User: What is the target, and where does this nanobody sit on it?

Target sequence: MSEAMTTSNHEVIRAWIEAREGRPAVVAAQGKAATLRVDFGEGDEDLRPIEWEDFFKFLDDNNLAFVHQDMTAEGITSRFNKFVPRE

Starting nanobody: QVQLQESGGGLVQPGGSLRLSCAASGFTDSSIGMSWVRQAPGEGREWVSVIFIGTGRTYYVDSVKGRFTIARDNVKNTLYLLMDSLKSDDTAVYYCAKDEEVPGGDFREYWGQGTQVTVSS

In silico complex, binder last:
Amino acid sequence: MSEAMTTSNHEVIRAWIEAREGRPAVVAAQGKAATLRVDFGEGDEDLRPIEWEDFFKFLDDNNLAFVHQDMTAEGITSRFNKFVPRE
Amino acid sequence: QVQLQESGGGLVQPGGSLRLSCAASGFTDSSIGMSWVRQAPGEGREWVSVIFIGTGRTYYVDSVKGRFTIARDNVKNTLYLLMDSLKSDDTAVYYCAKDEEVPGGDFREYWGQGTQVTVSS
Repeated sequence: MSEAMTTSNHEVIRAWIEAREGRPAVVAAQGKAATLRVDFGEGDEDLRPIEWEDFFKFLDDNNLAFVHQDMTAEGITSRFNKFVPRE
Repeated sequence: QVQLQESGGGLVQPGGSLRLSCAASGFTDSSIGMSWVRQAPGEGREWVSVIFIGTGRTYYVDSVKGRFTIARDNVKNTLYLLMDSLKSDDTAVYYCAKDEEVPGGDFREYWGQGTQVTVSS
């Protein structure tokens, strides 16, 4: 089953992102509605890179969890991710 | 050809209730999750709620917890947002969004055109 998994563990999140050649980012165009994103390269102009320290501080300060799919239904490495509030 | 069409918005008094619907056509088993996102006048888009297809897990932004319920009817391919105890701060255009797997391990997010919810006394 290629179900999405949820974690707030910094090391797991960083490893998942870096293994997929992603980088930590934020959406900067939304004023006070800033959110975390993962930048996989060909991202649009709204993504601003940030350092891992700032990424994880934002994650913890805003009580966020990282939802990630590791493999698609057909067994390909997945880049799906989303940030949701911790339960 | 995936299409998402929201409905059910309207004008309601504070404390009232609404049910939003999002009819999906062209919907396939490659869906990862479906979401509600809202945009208030003069503000950026705010994620409201998501349901993940594989697990059925749901998540909500803190400002709507206990008041809003996301639900999905698999038979009708329809997403719902049940909104109770509505407040003026809930006034926004509500969009349905759907995350789909695409070949190569990427995903694509599809959006509807939105439905207006106005909470005003």

Advisor: The target is annotated as a Mesorhizobium 1,4-alpha-glucan branching enzyme, possibly just one domain. Its site spans strands and loops, with hydrophobic Val67, Phe80 and Val84 alongside charged Glu3, Arg79, Lys82 and Glu87. All structures and outcomes here are computed, not measured. Numbering is sequential along each chain, without an antibody scheme, and mutations are always in the binder.

User: What does G54V/T55S do in CDR2?

Advisor: It is predicted to be harmless, but no improvement, so the start remains the working design. Val54 rests against target Glu3, which glycine only grazes, and Ser55 keeps threonine's contact with that residue. The added packing brings no evident benefit.

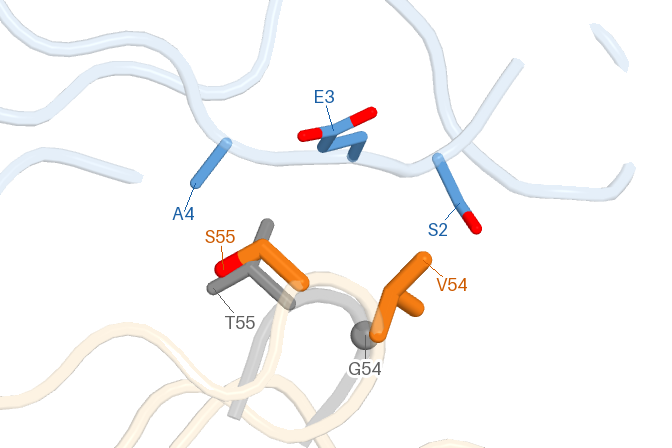
G54V/T55S near target Ser2, Glu3 and Ala4, with old side chains gray, new ones orange and target residues blue. These views use one predicted model apiece and draw its polar contacts as dashes; the description keeps to bonds found in a majority of the models.

User: And I32L in CDR1?

Advisor: Predicted affinity is higher, and this becomes the working design. Both isomers lie against target Phe80. Leucine branches farther from the backbone, which may let it fit the ring better.

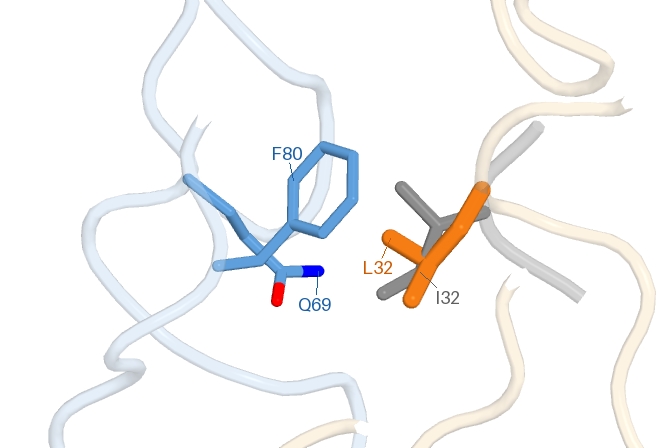
I32L beside target Gln69 and Phe80.

User: How does E101P/D106G fare in CDR3?

Advisor: It is predicted to bind far more weakly and is dropped. Binder Glu101 hydrogen-bonds to target Gln69 and touches Thr72, while binder Asp106 forms a salt bridge with target Arg79. Neither replacement holds a contact, and the pose shifts. Rigid proline and flexible glycine may also reshape the loop.

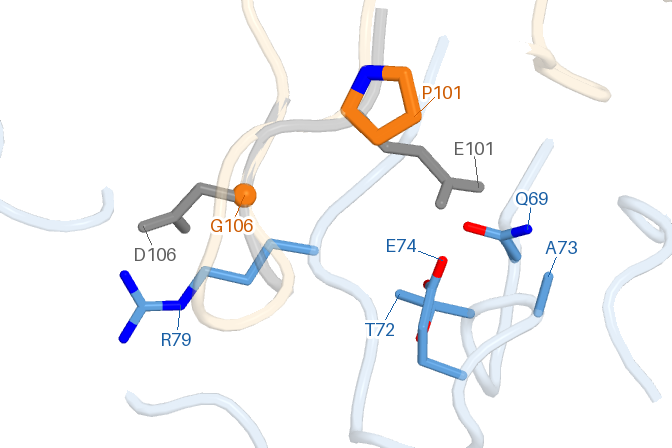
E101P/D106G with target Gln69, Thr72, Glu74 and Arg79.

User: What about D106K/F107T?

Advisor: This pair is expected to reduce affinity sharply. Lys106 trades the salt bridge to target Arg79 for one to Glu42. Binder Phe107 lies against target Arg79 and Phe80, whereas threonine reaches only Phe80. The new charge pair apparently cannot make up for what is lost.

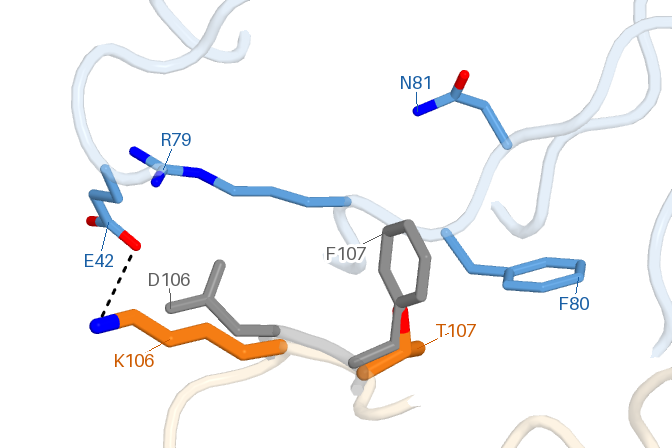
D106K/F107T among target Glu42, Arg79 and Phe80.

User: What happens with F52I/F107N?

Advisor: It is a much poorer predicted binder. In CDR2, Phe52 spans target Val67, Phe80, Lys82 and Val84, while isoleucine keeps only Val67. Asn107 loses target Arg79. Both mutations thin the packing, so the blame cannot be divided.

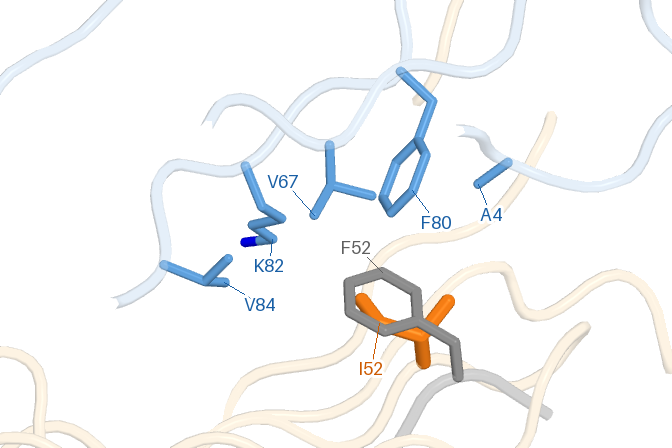
F52I facing target Val67, Phe80, Lys82 and Val84.

User: And F52M/G54K?

Advisor: The pair is predicted to bind more tightly and joins I32L in the working design. Met52 retains target Val67 and Phe80, and Lys54 hydrogen-bonds to target Ser2. Elsewhere, binder Val50 picks up target Val84, and binder Arg57 forms a salt bridge with target Glu87. Flexible methionine may suit this hydrophobic patch, but neither mutation is tested alone.

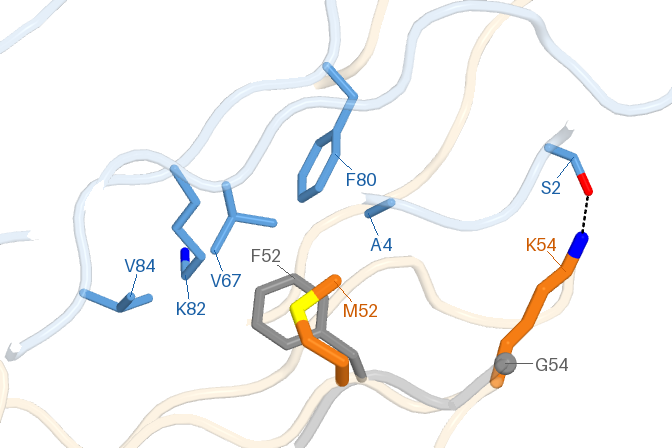
F52M/G54K with target Ser2, Val67, Phe80 and Val84.

User: What does E101R/R108F do in CDR3?

Advisor: It is predicted to be very harmful. Beforehand, binder Glu101 sits near the like charge of target Glu74, and binder Arg108 has no lasting contact. Reversing the charge looks attractive, but the variant cannot be placed reliably on the target, so contacts cannot explain the result.

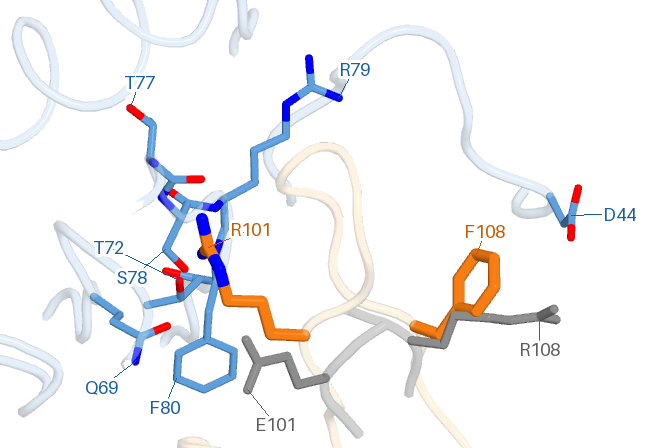
E101R/R108F laid onto the earlier design's pose, near target Gln69, Thr72, Arg79 and Phe80.

User: How about F107V/E109D?

Advisor: Predicted affinity is far lower. In the working design, Phe107 covers target Arg79 and Phe80, and Glu109 forms salt bridges with target Arg37 and Lys82. Shorter side chains might fall short of these partners, though the variant's pose is too uncertain to tell.

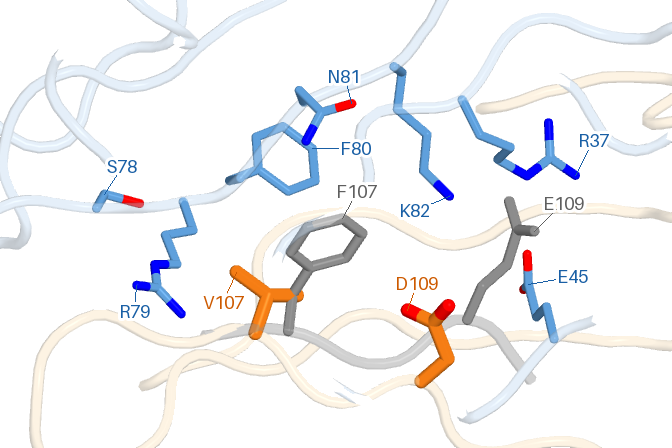
F107V/E109D with target Arg37, Arg79, Phe80 and Lys82.

User: What comes of G104D?

Advisor: Predicted affinity is about the same, and the mutation is not kept. Either residue only brushes target Ile76 and Thr77, suggesting that this CDR3 position is peripheral.

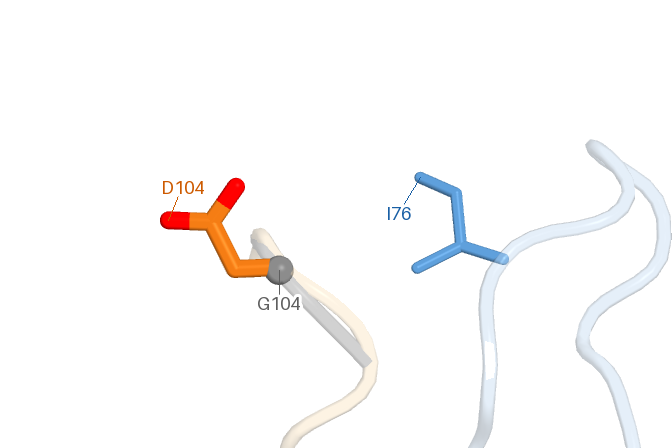
G104D beside target Ile76.

User: And R57V in CDR2?

Advisor: It is predicted to be harmless, though Arg57 stays. Valine gives up the salt bridge to target Glu87, and binder Lys54 loses its hydrogen bond to target Ser2. Both links seem dispensable, perhaps because chain ends tend to be mobile and exposed to water.

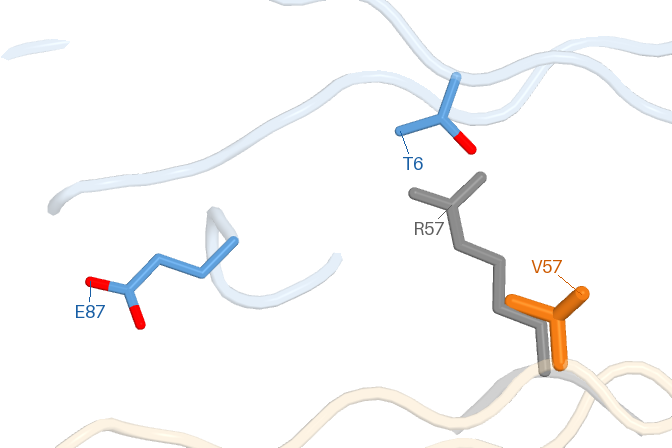
R57V near target Thr6 and Glu87.

User: What does the trial with F107D show?

Advisor: This variant is predicted to bind much more weakly. Aspartate still touches target Phe80 but no longer lies against Arg79, despite their opposite charges. This trial isolates position 107, and suggests that Arg79 is better served here by a broad aromatic face than by a small acid.

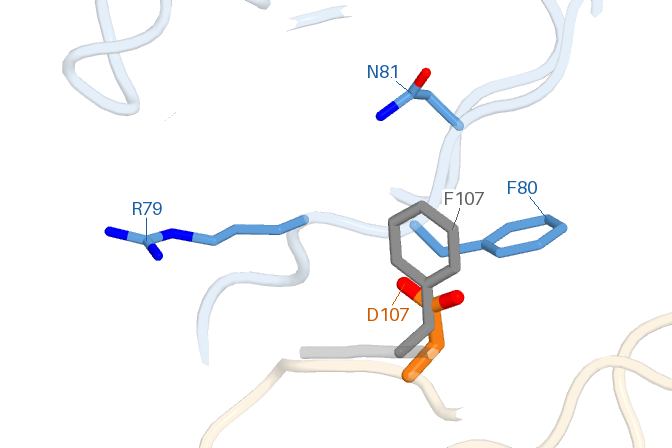
F107D with target Arg79, Phe80 and Asn81.

User: What about L32I?

Advisor: The reversal is expected to reduce affinity, so leucine stays. Both residues again contact target Phe80, pointing to a preference of shape that persists with the altered CDR2.

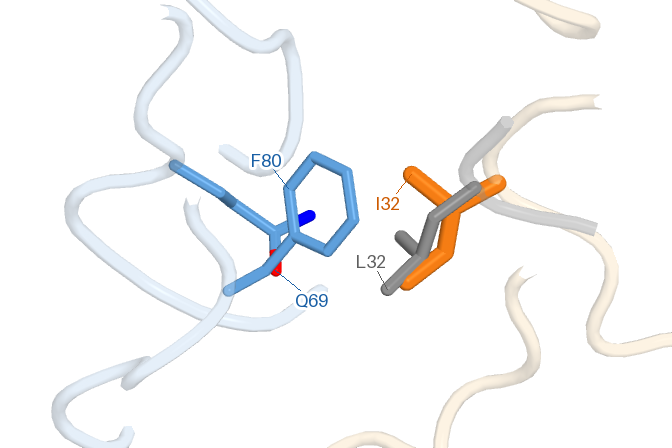
L32I next to target Gln69 and Phe80.

User: How does V50W/F107W fare?

Advisor: It is a poorer predicted binder. Trp107 preserves contact with target Arg79 and Phe80. In CDR2, Trp50 keeps target Lys82, leaves Val84 and takes up Val67 and Phe80, both of which binder Met52 loses. The bulky ring may crowd out its neighbour, though either mutation could carry the cost.

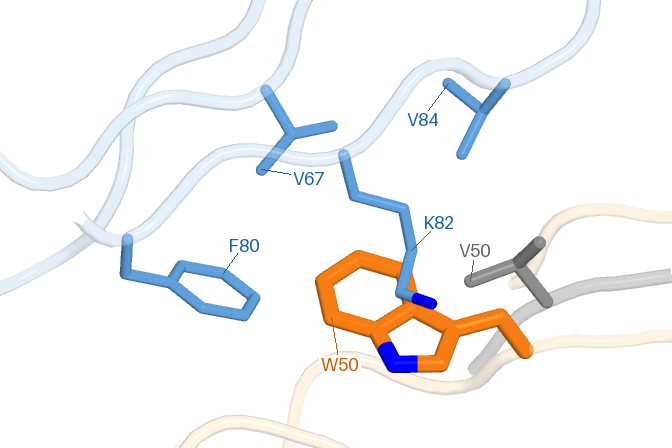
V50W among target Val67, Phe80, Lys82 and Val84.

User: And D106N?

Advisor: The mutation is predicted to be harmless, and is not adopted. Neutral asparagine only skims target Arg79, so aspartate's salt bridge there appears to add little overall.

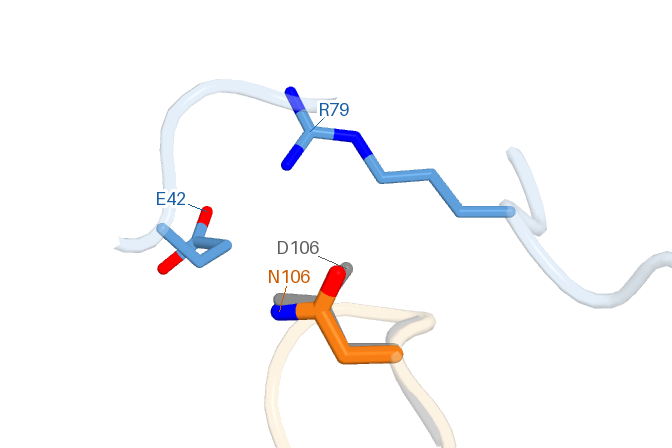
D106N with target Glu42 and Arg79.

User: What does G33A/T55N do?

Advisor: It is expected to enhance affinity, and both mutations enter the working design. In CDR1, Gly33 only grazes target Phe80, whereas alanine's methyl group meets target Lys82. Asn55 keeps the contact with target Glu3 and adds a hydrogen bond to it. Filling a small gap, making that bond, or both could explain the gain.

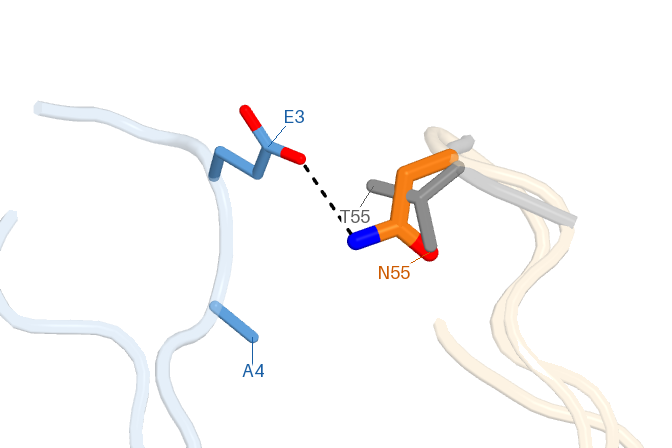
T55N beside target Glu3 and Ala4.

User: What about D106G on its own?

Advisor: Predicted affinity is essentially unchanged, and Asp106 stays. Glycine loses the salt bridge to target Arg79 but also removes a like charge near target Glu42, which may compensate. This hints that the earlier E101P/D106G penalty comes from proline or from the combination.

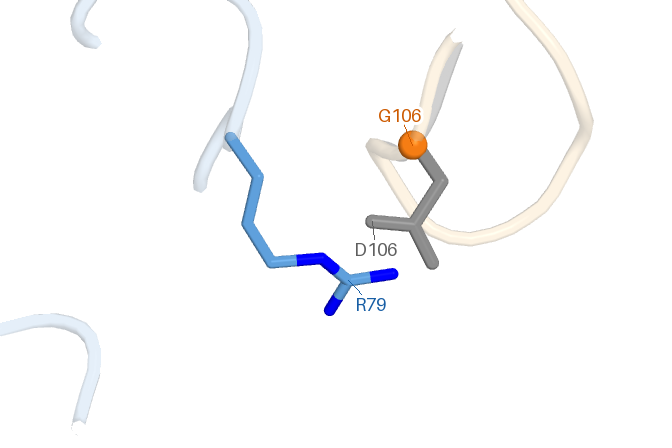
D106G near target Arg79.

User: How does S35T/Y59D turn out?

Advisor: It is predicted to be strongly harmful. In CDR1, Thr35 preserves serine's hydrogen bond to target Lys82. In CDR2, Tyr59 hydrogen-bonds to target Thr6 and spreads across Thr6, Val67, Val84 and Glu87, while aspartate scarcely reaches Glu87. Losing the ring is the likelier cause, although the trial does not isolate it.

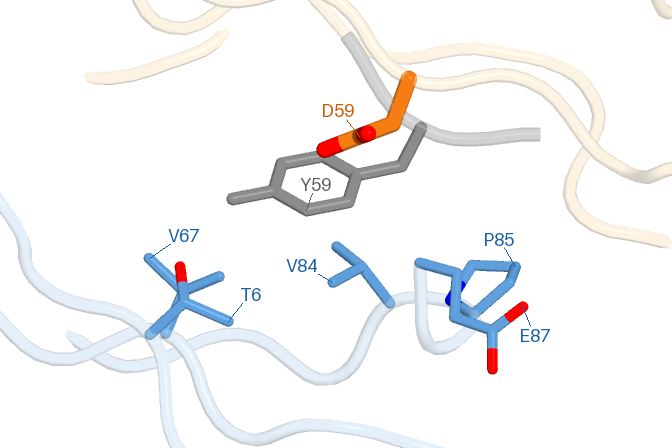
Y59D with target Thr6, Val67, Val84 and Glu87.

User: And L32I/F107H?

Advisor: This is a far poorer predicted binder. Both new residues touch target Phe80, but His107 misses target Arg79, and binder Met52 loses Phe80. L32I is already unfavourable alone, and the smaller, more polar histidine ring probably adds to the cost.

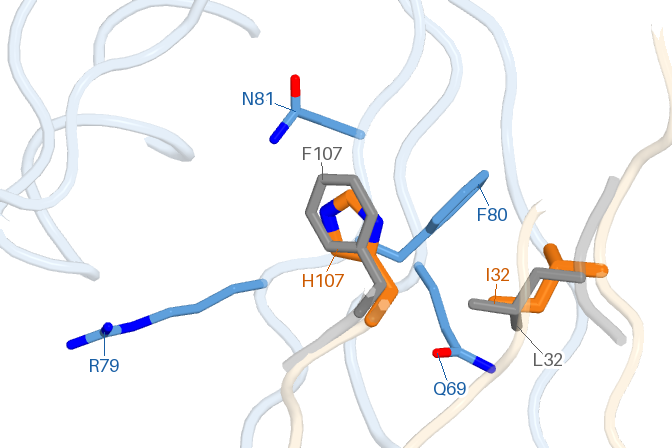
L32I/F107H around target Gln69, Arg79 and Phe80.

User: What happens with Y59W/F107L?

Advisor: Predicted affinity is much lower. Trp59 retains target Val67, Val84 and Glu87 but loses Thr6, hydrogen bond included. Leu107 keeps only target Phe80, and binder Ser35 and Val50 lose their hold on target Lys82. Hydrophobic character alone seems insufficient for this pair of positions.

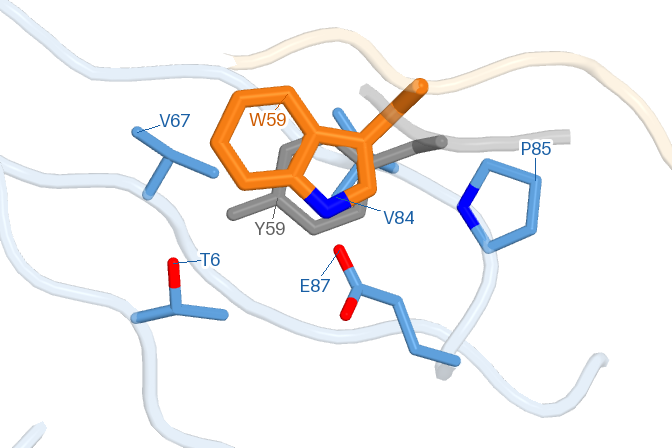
Y59W facing target Thr6, Val67, Val84 and Glu87.

User: Which design is best overall?

Advisor: The working design carrying I32L/G33A/F52M/G54K/T55N is predicted to bind far more tightly than the start, with a confidently modelled interface.

Final sequence: QVQLQESGGGLVQPGGSLRLSCAASGFTDSSLAMSWVRQAPGEGREWVSVIMIKNGRTYYVDSVKGRFTIARDNVKNTLYLLMDSLKSDDTAVYYCAKDEEVPGGDFREYWGQGTQVTVSS

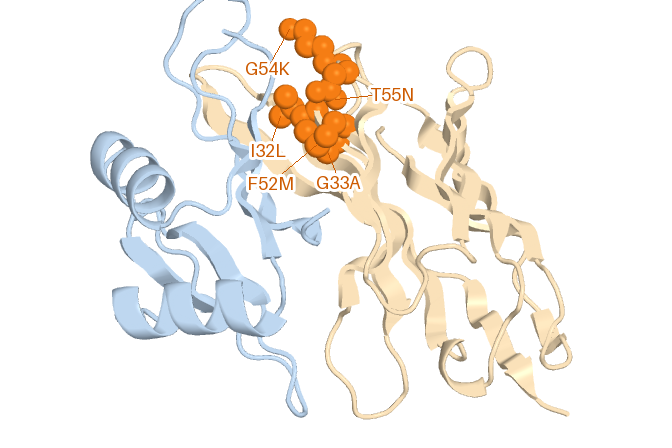
The whole final complex, with the target pale blue, the binder pale orange and side chains that differ from the start as orange spheres.

User: What does this target want from a binder?

Advisor: The predictions favor close packing around target Phe80 and its neighbours. The clearest preferences are phenylalanine at binder position 107, covering target Arg79 and Phe80, and leucine over isoleucine at 32. Paired mutations support, less directly, binder Met52 against target Val67 and Phe80, Tyr59 with its ring on target Val67 and Val84 and a hydrogen bond to Thr6, and polar Asn55 beside target Glu3.

In the best model, target Lys82 is surrounded by the binder's small Ala33 and Val50, hydrogen-bonding Ser35, and acidic Asp99 and Glu109, though their separate contributions are untested. Binder positions 57, 104 and 106 each tolerate the single mutations tried, even where a salt bridge disappears.

The predictions disfavor a small or polar residue at 107. They also disfavor combinations that put proline or arginine at 101, tryptophan at 50, or aspartate or tryptophan at 59. Overall, they favor preserving the central aromatic contacts and refining the fit around them.